The binder covers a patch of nucleoside-diphosphate kinase from Pancrustacea where an exposed strand edge runs between helices, with hydrophobic side chains in the middle and charged ones around the rim. The binder itself is a 64-residue miniprotein with three helices and a short strand. All structures and binding outcomes here are computer predictions, with nothing measured in a lab.

Target sequence: MSAEKPKVIFVLGGPGAGKGTQCANIVKAMIESSKNKFLIDGFPRSKDNMEGWERQMGSKVNLRCVFFFDCTDQICVDRCLKRGLAGSGRTDDNEESLRKRLLTYQRETMPIIMHYESLGLVRKIDAAKPEEEVFEEIKVIFKEFDAE

Starting binder: SYKEQQKEFLDDFLPLFREMLKKKGVENIDEILEEQRKFYEEQIEKAGGNAVLSPDEIMDELEQ

Each round is compared with the working design, the best so far. Changed residues always belong to the binder, and the residues they contact belong to the target.

## Round 1: Position 50

Q: Loop residue Asn50 hydrogen-bonds to the target backbone at Met30, Ser34, Asn36 and Lys37. What does Asn50→Met do?

A: Predicted binding is about the same, so the working design stands. Methionine gives up those bonds but lies against Ile26, Val27 and Leu39, and the hydrophobic contact probably compensates.

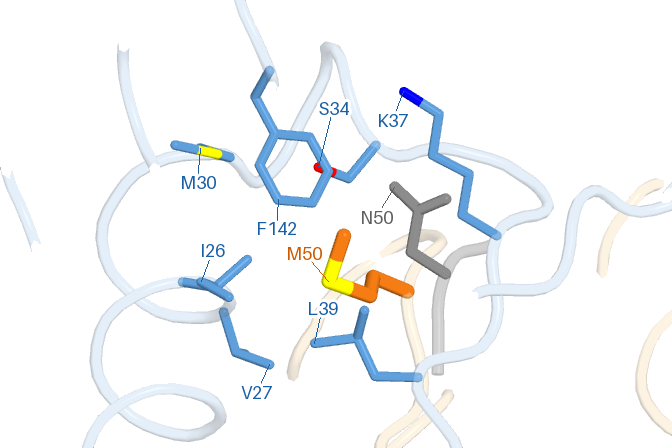
Asn50→Met near target Val27, Met30 and Leu39, with the old side chain gray, the new one orange and target residues blue. These views use one predicted model apiece and draw its polar contacts as dashes; the text counts only contacts that most of the models share.

## Round 2: Position 13

Q: Phe13, in the first helix, rests on target Ile40, Phe43 and Trp53. How does Phe13→Lys fare?

A: Predicted binding is far weaker, and the binder cannot be placed reliably. Burying a charge among these hydrophobic residues is likely costly.

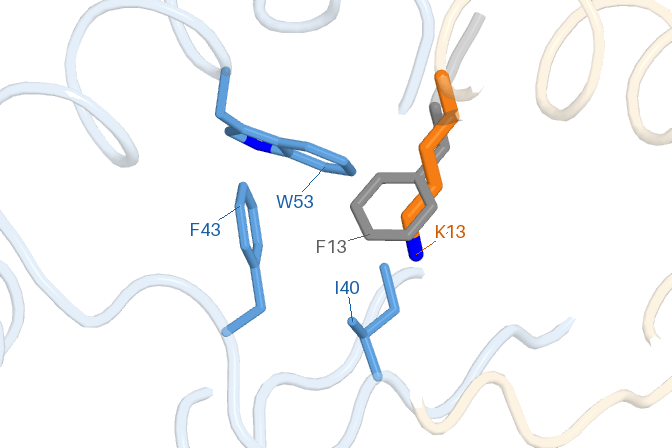
Phe13→Lys with target Ile40, Phe43 and Trp53.

## Round 3: Positions 16 and 48

Q: Leu16 sits against target Phe43, Gly52, Trp53 and Gln56, while loop residue Gly48 grazes Lys35. What about Leu16→Tyr/Gly48→Arg?

A: The modelled interface deteriorates, leaving the binder's position uncertain. Tyrosine may crowd the site, or arginine may strain the loop; either could be responsible.

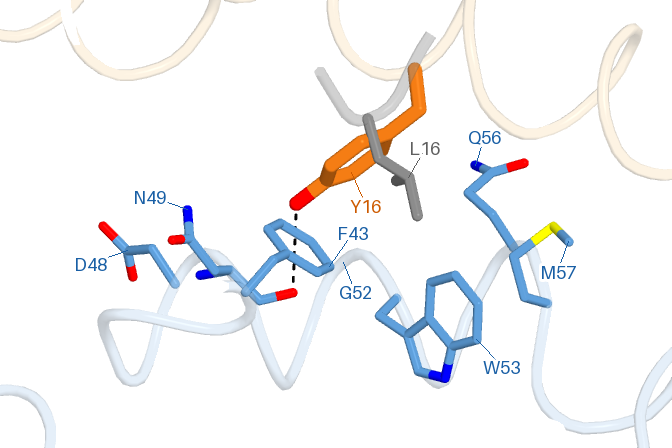
Leu16→Tyr with target Phe43, Gly52, Trp53 and Gln56.

## Round 4: Position 50

Q: What if Asn50→Glu replaces the amide that bonds to the target's backbone?

A: This is predicted to destabilize the complex severely, and no trustworthy arrangement emerges. Glutamate cannot donate hydrogen bonds as asparagine does, and its charge probably rules out methionine's hydrophobic alternative.

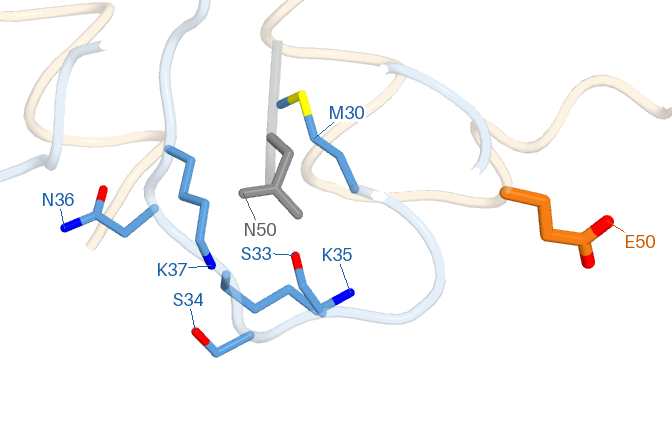
Asn50→Glu, laid onto the earlier design's pose, beside target Met30 and Ser34 to Lys37.

## Round 5: Positions 5, 13 and 16

Q: Gln5 hydrogen-bonds to target Glu4 and Asn36, while Phe13 and Leu16 share Phe43 and Trp53. What follows from Gln5→Met/Phe13→His/Leu16→Asn?

A: Predicted binding is much weaker, with no dependable docking. Polar groups on the helix's hydrophobic face are plausible culprits, though the changes cannot be separated.

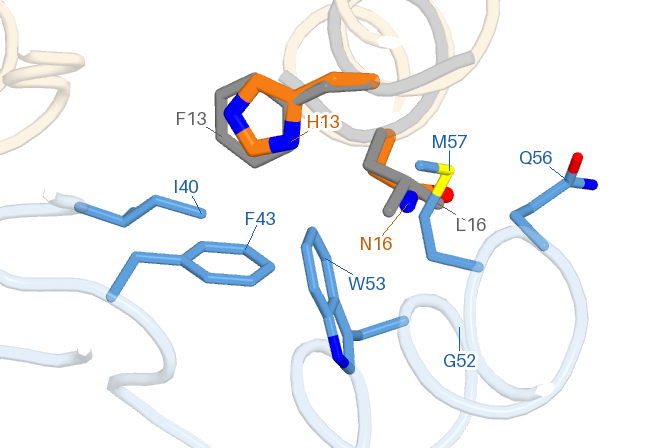
Leu16→Asn and Phe13→His with target Ile40, Phe43 and Trp53.

## Round 6: Positions 9 and 53

Q: Phe9 nestles among target Val8, Phe38, Ile40, Trp53, Met57 and Val61. Leu53 pairs its backbone with the target strand and touches Ile40. How does Phe9→Asn/Leu53→Ala do?

A: The modelled interface deteriorates sharply, and the binding geometry becomes unclear. Together the changes probably strip too much hydrophobic cover from the strand.

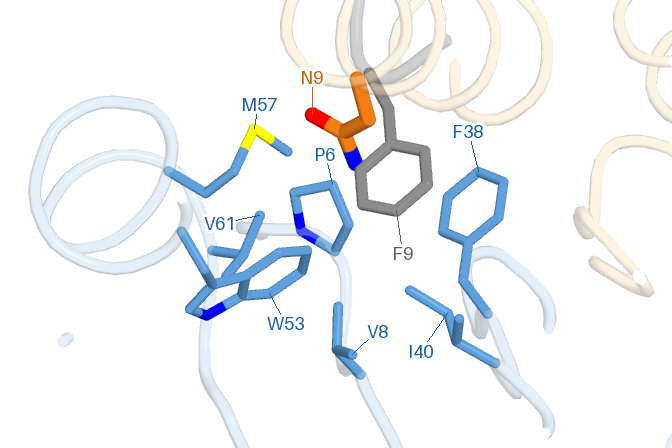
Phe9→Asn, laid onto the earlier design's pose, among target Val8, Phe38, Ile40 and Met57.

## Round 7: Positions 49 and 56

Q: Gly49 makes a backbone hydrogen bond with target Asn36. Asp56 forms salt bridges with Lys19 and Arg45 but lies near negatively charged Asp41. What does Gly49→Trp/Asp56→Val bring?

A: Predicted binding hardly moves, and neither change is kept. Tryptophan leans on Lys35 and bonds to Lys37 through its backbone. Valine loses both the salt bridges and the repulsion, so gains and losses may cancel.

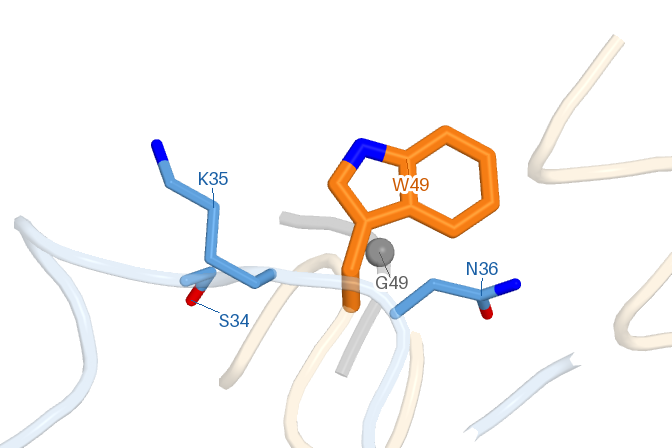
Gly49→Trp beside target Ser34, Lys35 and Asn36.

## Round 8: Position 13

Q: What happens when Phe13→Ala removes the ring from target Ile40, Phe43 and Trp53?

A: The modelled interface holds about level, and Phe13 stays. Alanine only brushes Trp53 and Met57, but binder Phe17 now reaches Ile40, perhaps filling in. Lost bulk seems easier to absorb here than added charge.

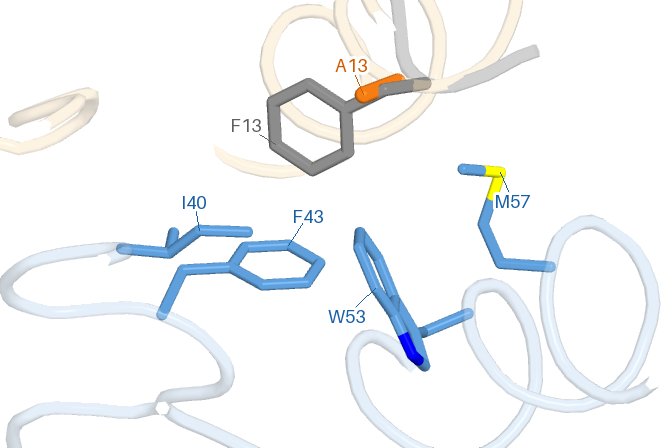
Phe13→Ala with target Ile40, Phe43, Trp53 and Met57.

## Round 9: Position 59

Q: Met59, in the third helix, lies along target Arg45. Does Met59→Leu matter?

A: Predicted binding is essentially unchanged, so methionine remains. Leucine makes the same contact, suggesting either nonpolar side chain will serve.

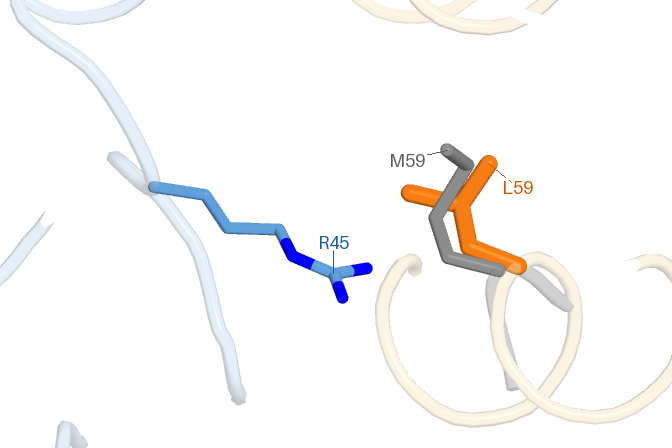
Met59→Leu beside target Arg45.

## Round 10: Positions 6, 51 and 53

Q: Gln6 and Ala51 touch target Phe38, and Ala51 and Leu53 pair with the target strand. How does Gln6→Asn/Ala51→Leu/Leu53→Lys turn out?

A: The trio is predicted to destabilize the complex. Asn6 still meets Phe38, but Leu51 now contacts Val27 and Leu39, and Lys53 contacts Asp41. Their backbone hydrogen bonds vanish, suggesting the strand has slipped.

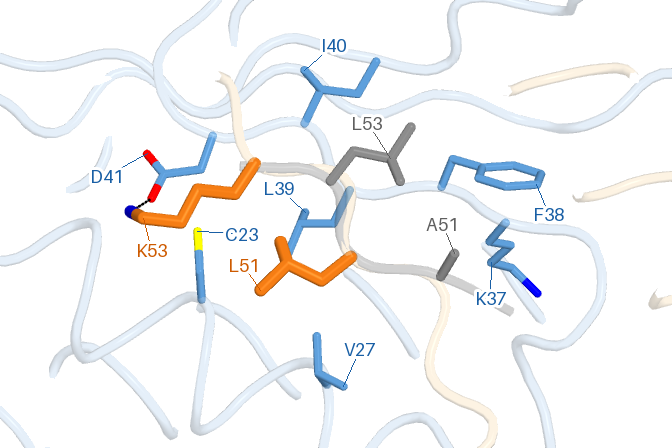
Ala51→Leu and Leu53→Lys along target Lys37 to Asp41.

## Round 11: Position 47

Q: Ala47, in the second helix, has no lasting contact with the target. What does Ala47→Tyr do?

A: Predicted binding is far stronger, and this becomes the working design. The ring settles against Val27, Lys28 and Ile31, probably burying helix surface that alanine cannot reach. Binder Gln6 also trades its Phe38 contact for a hydrogen bond to Asn36.

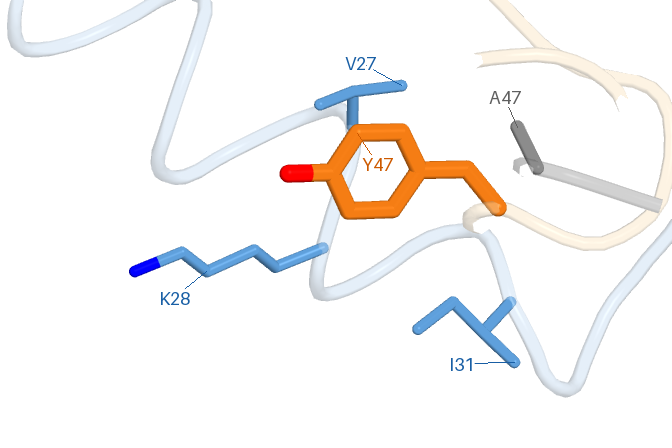
Ala47→Tyr with target Val27, Lys28 and Ile31.

## Round 12: Positions 5, 21 and 59

Q: Gln5 bonds to target Glu4 and Asn36, Leu21 makes no regular target contact, and Met59 touches Arg45. What about Gln5→Ile/Leu21→Met/Met59→Leu?

A: The modelled interface deteriorates badly. Ile5 meets Pro6, Leu59 touches Phe43 and Arg45, and Met21 stays clear. Binder Gln6 loses its bond to Asn36 and Tyr47 its contact with Lys28, but these shifts identify no single culprit.

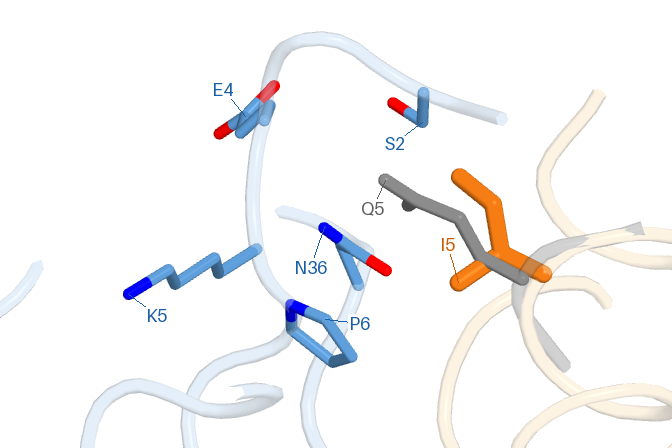
Gln5→Ile near target Glu4, Pro6 and Asn36.

## Round 13: Positions 6 and 54

Q: Gln6 hydrogen-bonds to target Asn36, and Ser54 sits against Asp41. What comes of Gln6→Thr/Ser54→Lys?

A: Predicted binding is much weaker. Threonine touches Phe38 instead of Asn36, and lysine only skims Cys23 and Asp41, forming no salt bridge. The lost bond or a poor fit beside the strand could explain it.

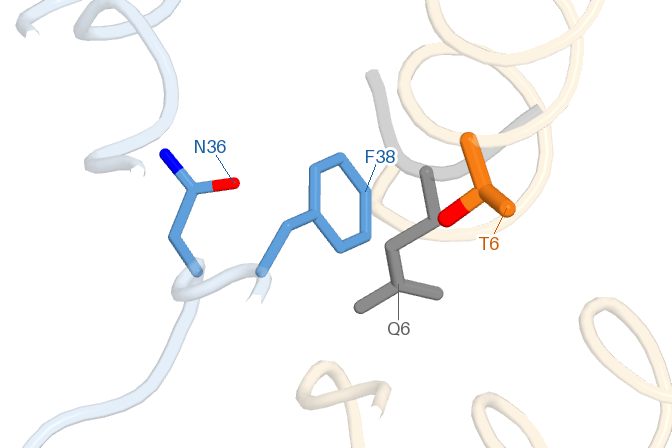
Gln6→Thr with target Asn36 and Phe38.

## Round 14: Positions 2, 5 and 55

Q: Tyr2 rests on target Lys35 and Asn36, Gln5 bonds to Glu4 and Asn36, and Pro55 touches Ile40. How does Tyr2→Ser/Gln5→Ile/Pro55→Thr fare?

A: The set is predicted to stabilize the complex and joins the working design. Ser2 makes little contact, Ile5 lies against Glu4, Pro6 and Asn36, and Thr55 hydrogen-bonds to the backbone of Asp41 and Gly42. Threonine supplies donors that proline lacks, which may help, but the credit belongs to the group. Ile5 also appears in round 12, so its partners evidently matter.

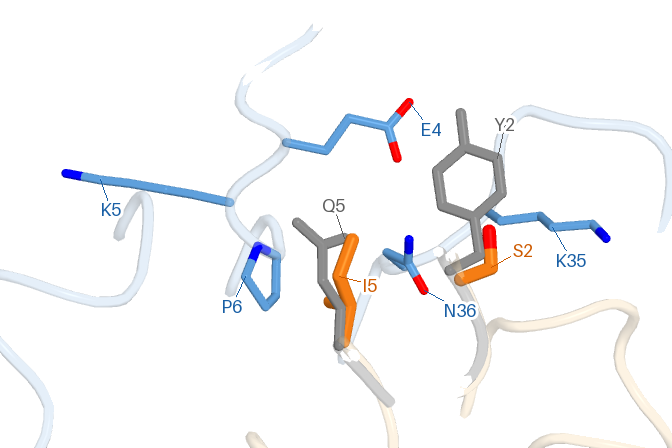
Gln5→Ile and Tyr2→Ser near target Glu4, Pro6, Lys35 and Asn36.

## Round 15: Position 13

Q: What does Phe13→Tyr do to the ring facing target Ile40, Phe43 and Trp53?

A: Predicted binding is weaker. Tyrosine keeps the same partners, so its hydroxyl is probably unwelcome. That fits a site that tolerates alanine but not lysine.

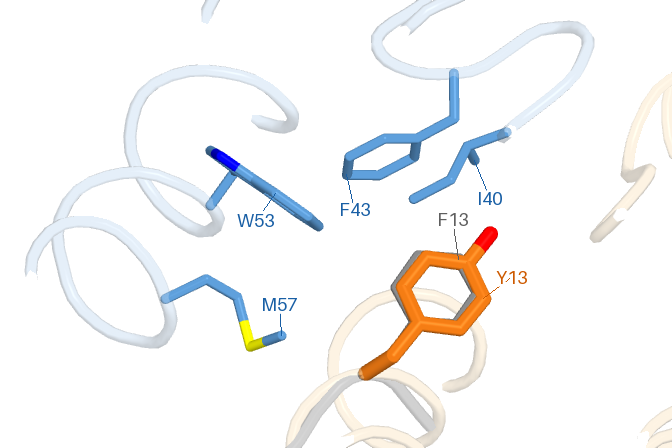
Phe13→Tyr with target Ile40, Phe43, Trp53 and Met57.

## Round 16: Positions 61 and 64

Q: Glu61 has no consistent target contact, and terminal Gln64 just brushes Ser97 and Arg101. Does Glu61→Asp/Gln64→Met register?

A: The modelled interface is much the same, and the pair is dropped. Neither new residue engages the target, which likely explains the indifference.

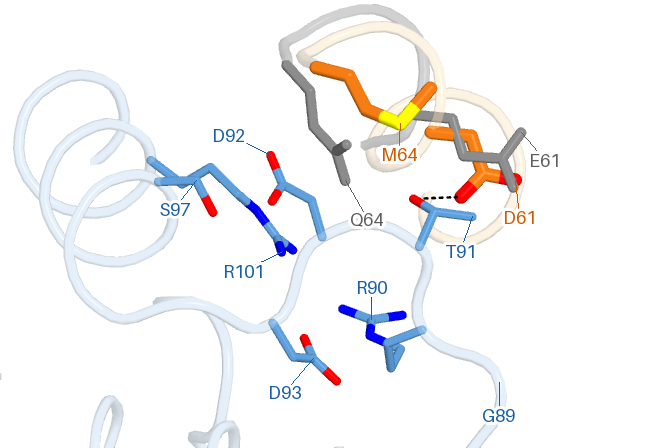
Gln64→Met and Glu61→Asp with target Ser97 and Arg101.

## Round 17: Positions 5 and 20

Q: Ile5 lies against target Glu4, Pro6 and Asn36, and Met20 against Phe43, Arg45 and Asn49. What about Ile5→Tyr/Met20→His?

A: Together they are predicted to destabilize the complex. Tyrosine merely grazes Asn36 and histidine loses touch with the target, so the helix probably loses grip at both ends.

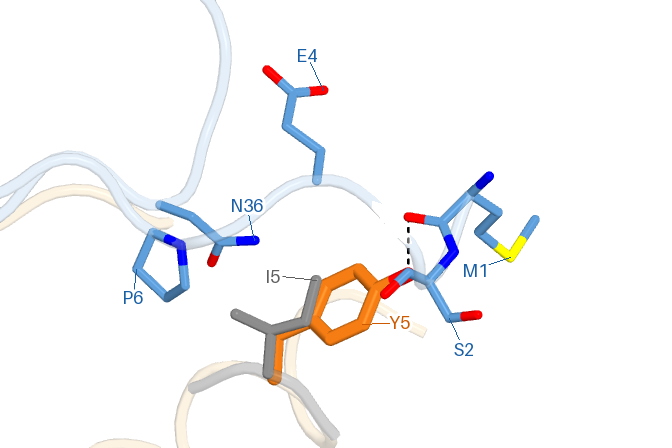
Ile5→Tyr near target Glu4, Pro6 and Asn36.

## Round 18: Positions 5, 16 and 56

Q: Ile5 covers target Pro6, Leu16 reaches Gly52 and Trp53, and Asp56 pairs with Lys19 and Arg45. How does Ile5→Asn/Leu16→Val/Asp56→Glu do?

A: Predicted binding is far weaker. Glutamate preserves the salt bridges, but Asn5 keeps only a faint contact with Asn36, and the shorter valine misses Gly52 and Trp53. Lost packing is the likelier cause.

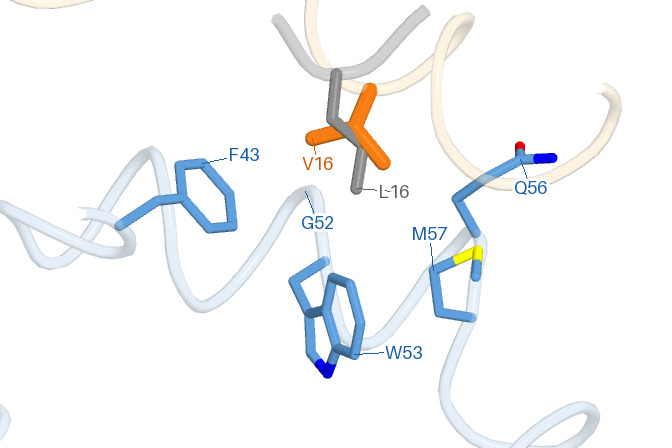
Leu16→Val with target Phe43, Gly52, Trp53 and Gln56.

## Round 19: Positions 15 and 39

Q: Neither Pro15, in the first helix, nor Phe39, in the second, keeps contact with the target. What does Pro15→Gln/Phe39→Glu do?

A: The modelled interface improves, and both changes are kept. Gln15 rests against Gln56, while Glu39 stays off the target. Binder Phe17 and Thr55 now reach Phe43, though Met20 loses Arg45 and Asn49. Removing a mid-helix proline may let the helix seat better, but neither change is tested alone.

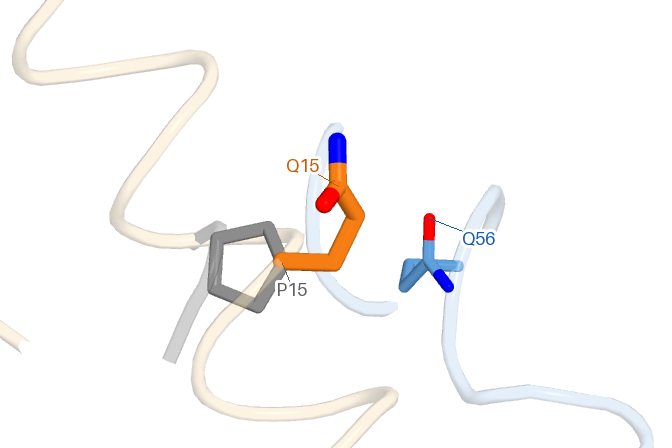
Pro15→Gln beside target Gln56.

## What this target wants

The best design carries Tyr2→Ser/Gln5→Ile/Pro15→Gln/Phe39→Glu/Ala47→Tyr/Pro55→Thr. Its predicted binding is far stronger than the starting binder's, and its interface is modelled with confidence.

Final binder: SSKEIQKEFLDDFLQLFREMLKKKGVENIDEILEEQRKEYEEQIEKYGGNAVLSTDEIMDELEQ

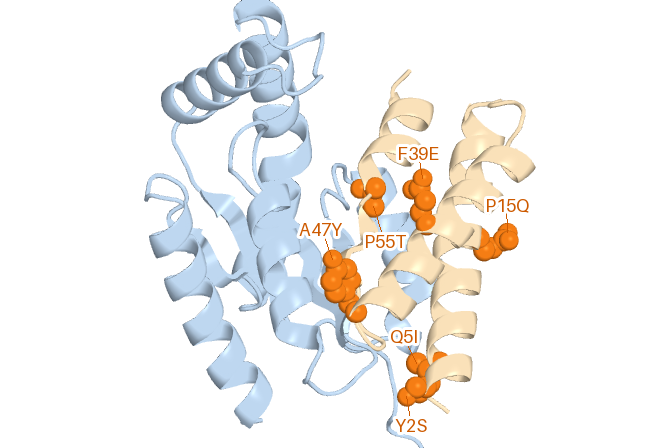
The final complex, with the target pale blue, the binder pale orange and side chains that differ from the start as orange spheres.

The predictions favor a hydrophobic helix face, with binder Phe9, Phe13 and Leu16 covering the patch around target Phe38, Ile40, Phe43, Trp53 and Met57. Position 13 can shrink but should stay nonpolar. They also favor binder Ala51 and Leu53 pairing with the target strand from Lys37 to Asp41, and Tyr47 against target Val27, Lys28 and Ile31, the clearest single gain.

Binder position 50 suits an amide that bonds to the target backbone, or a methionine that packs nearby. Ile5, Gln15 and Thr55 have support only in combination, while the binder's tail appears forgiving. The predictions argue against polar groups in the hydrophobic patch, negative charge at position 50, and changes that disturb the strand pairing.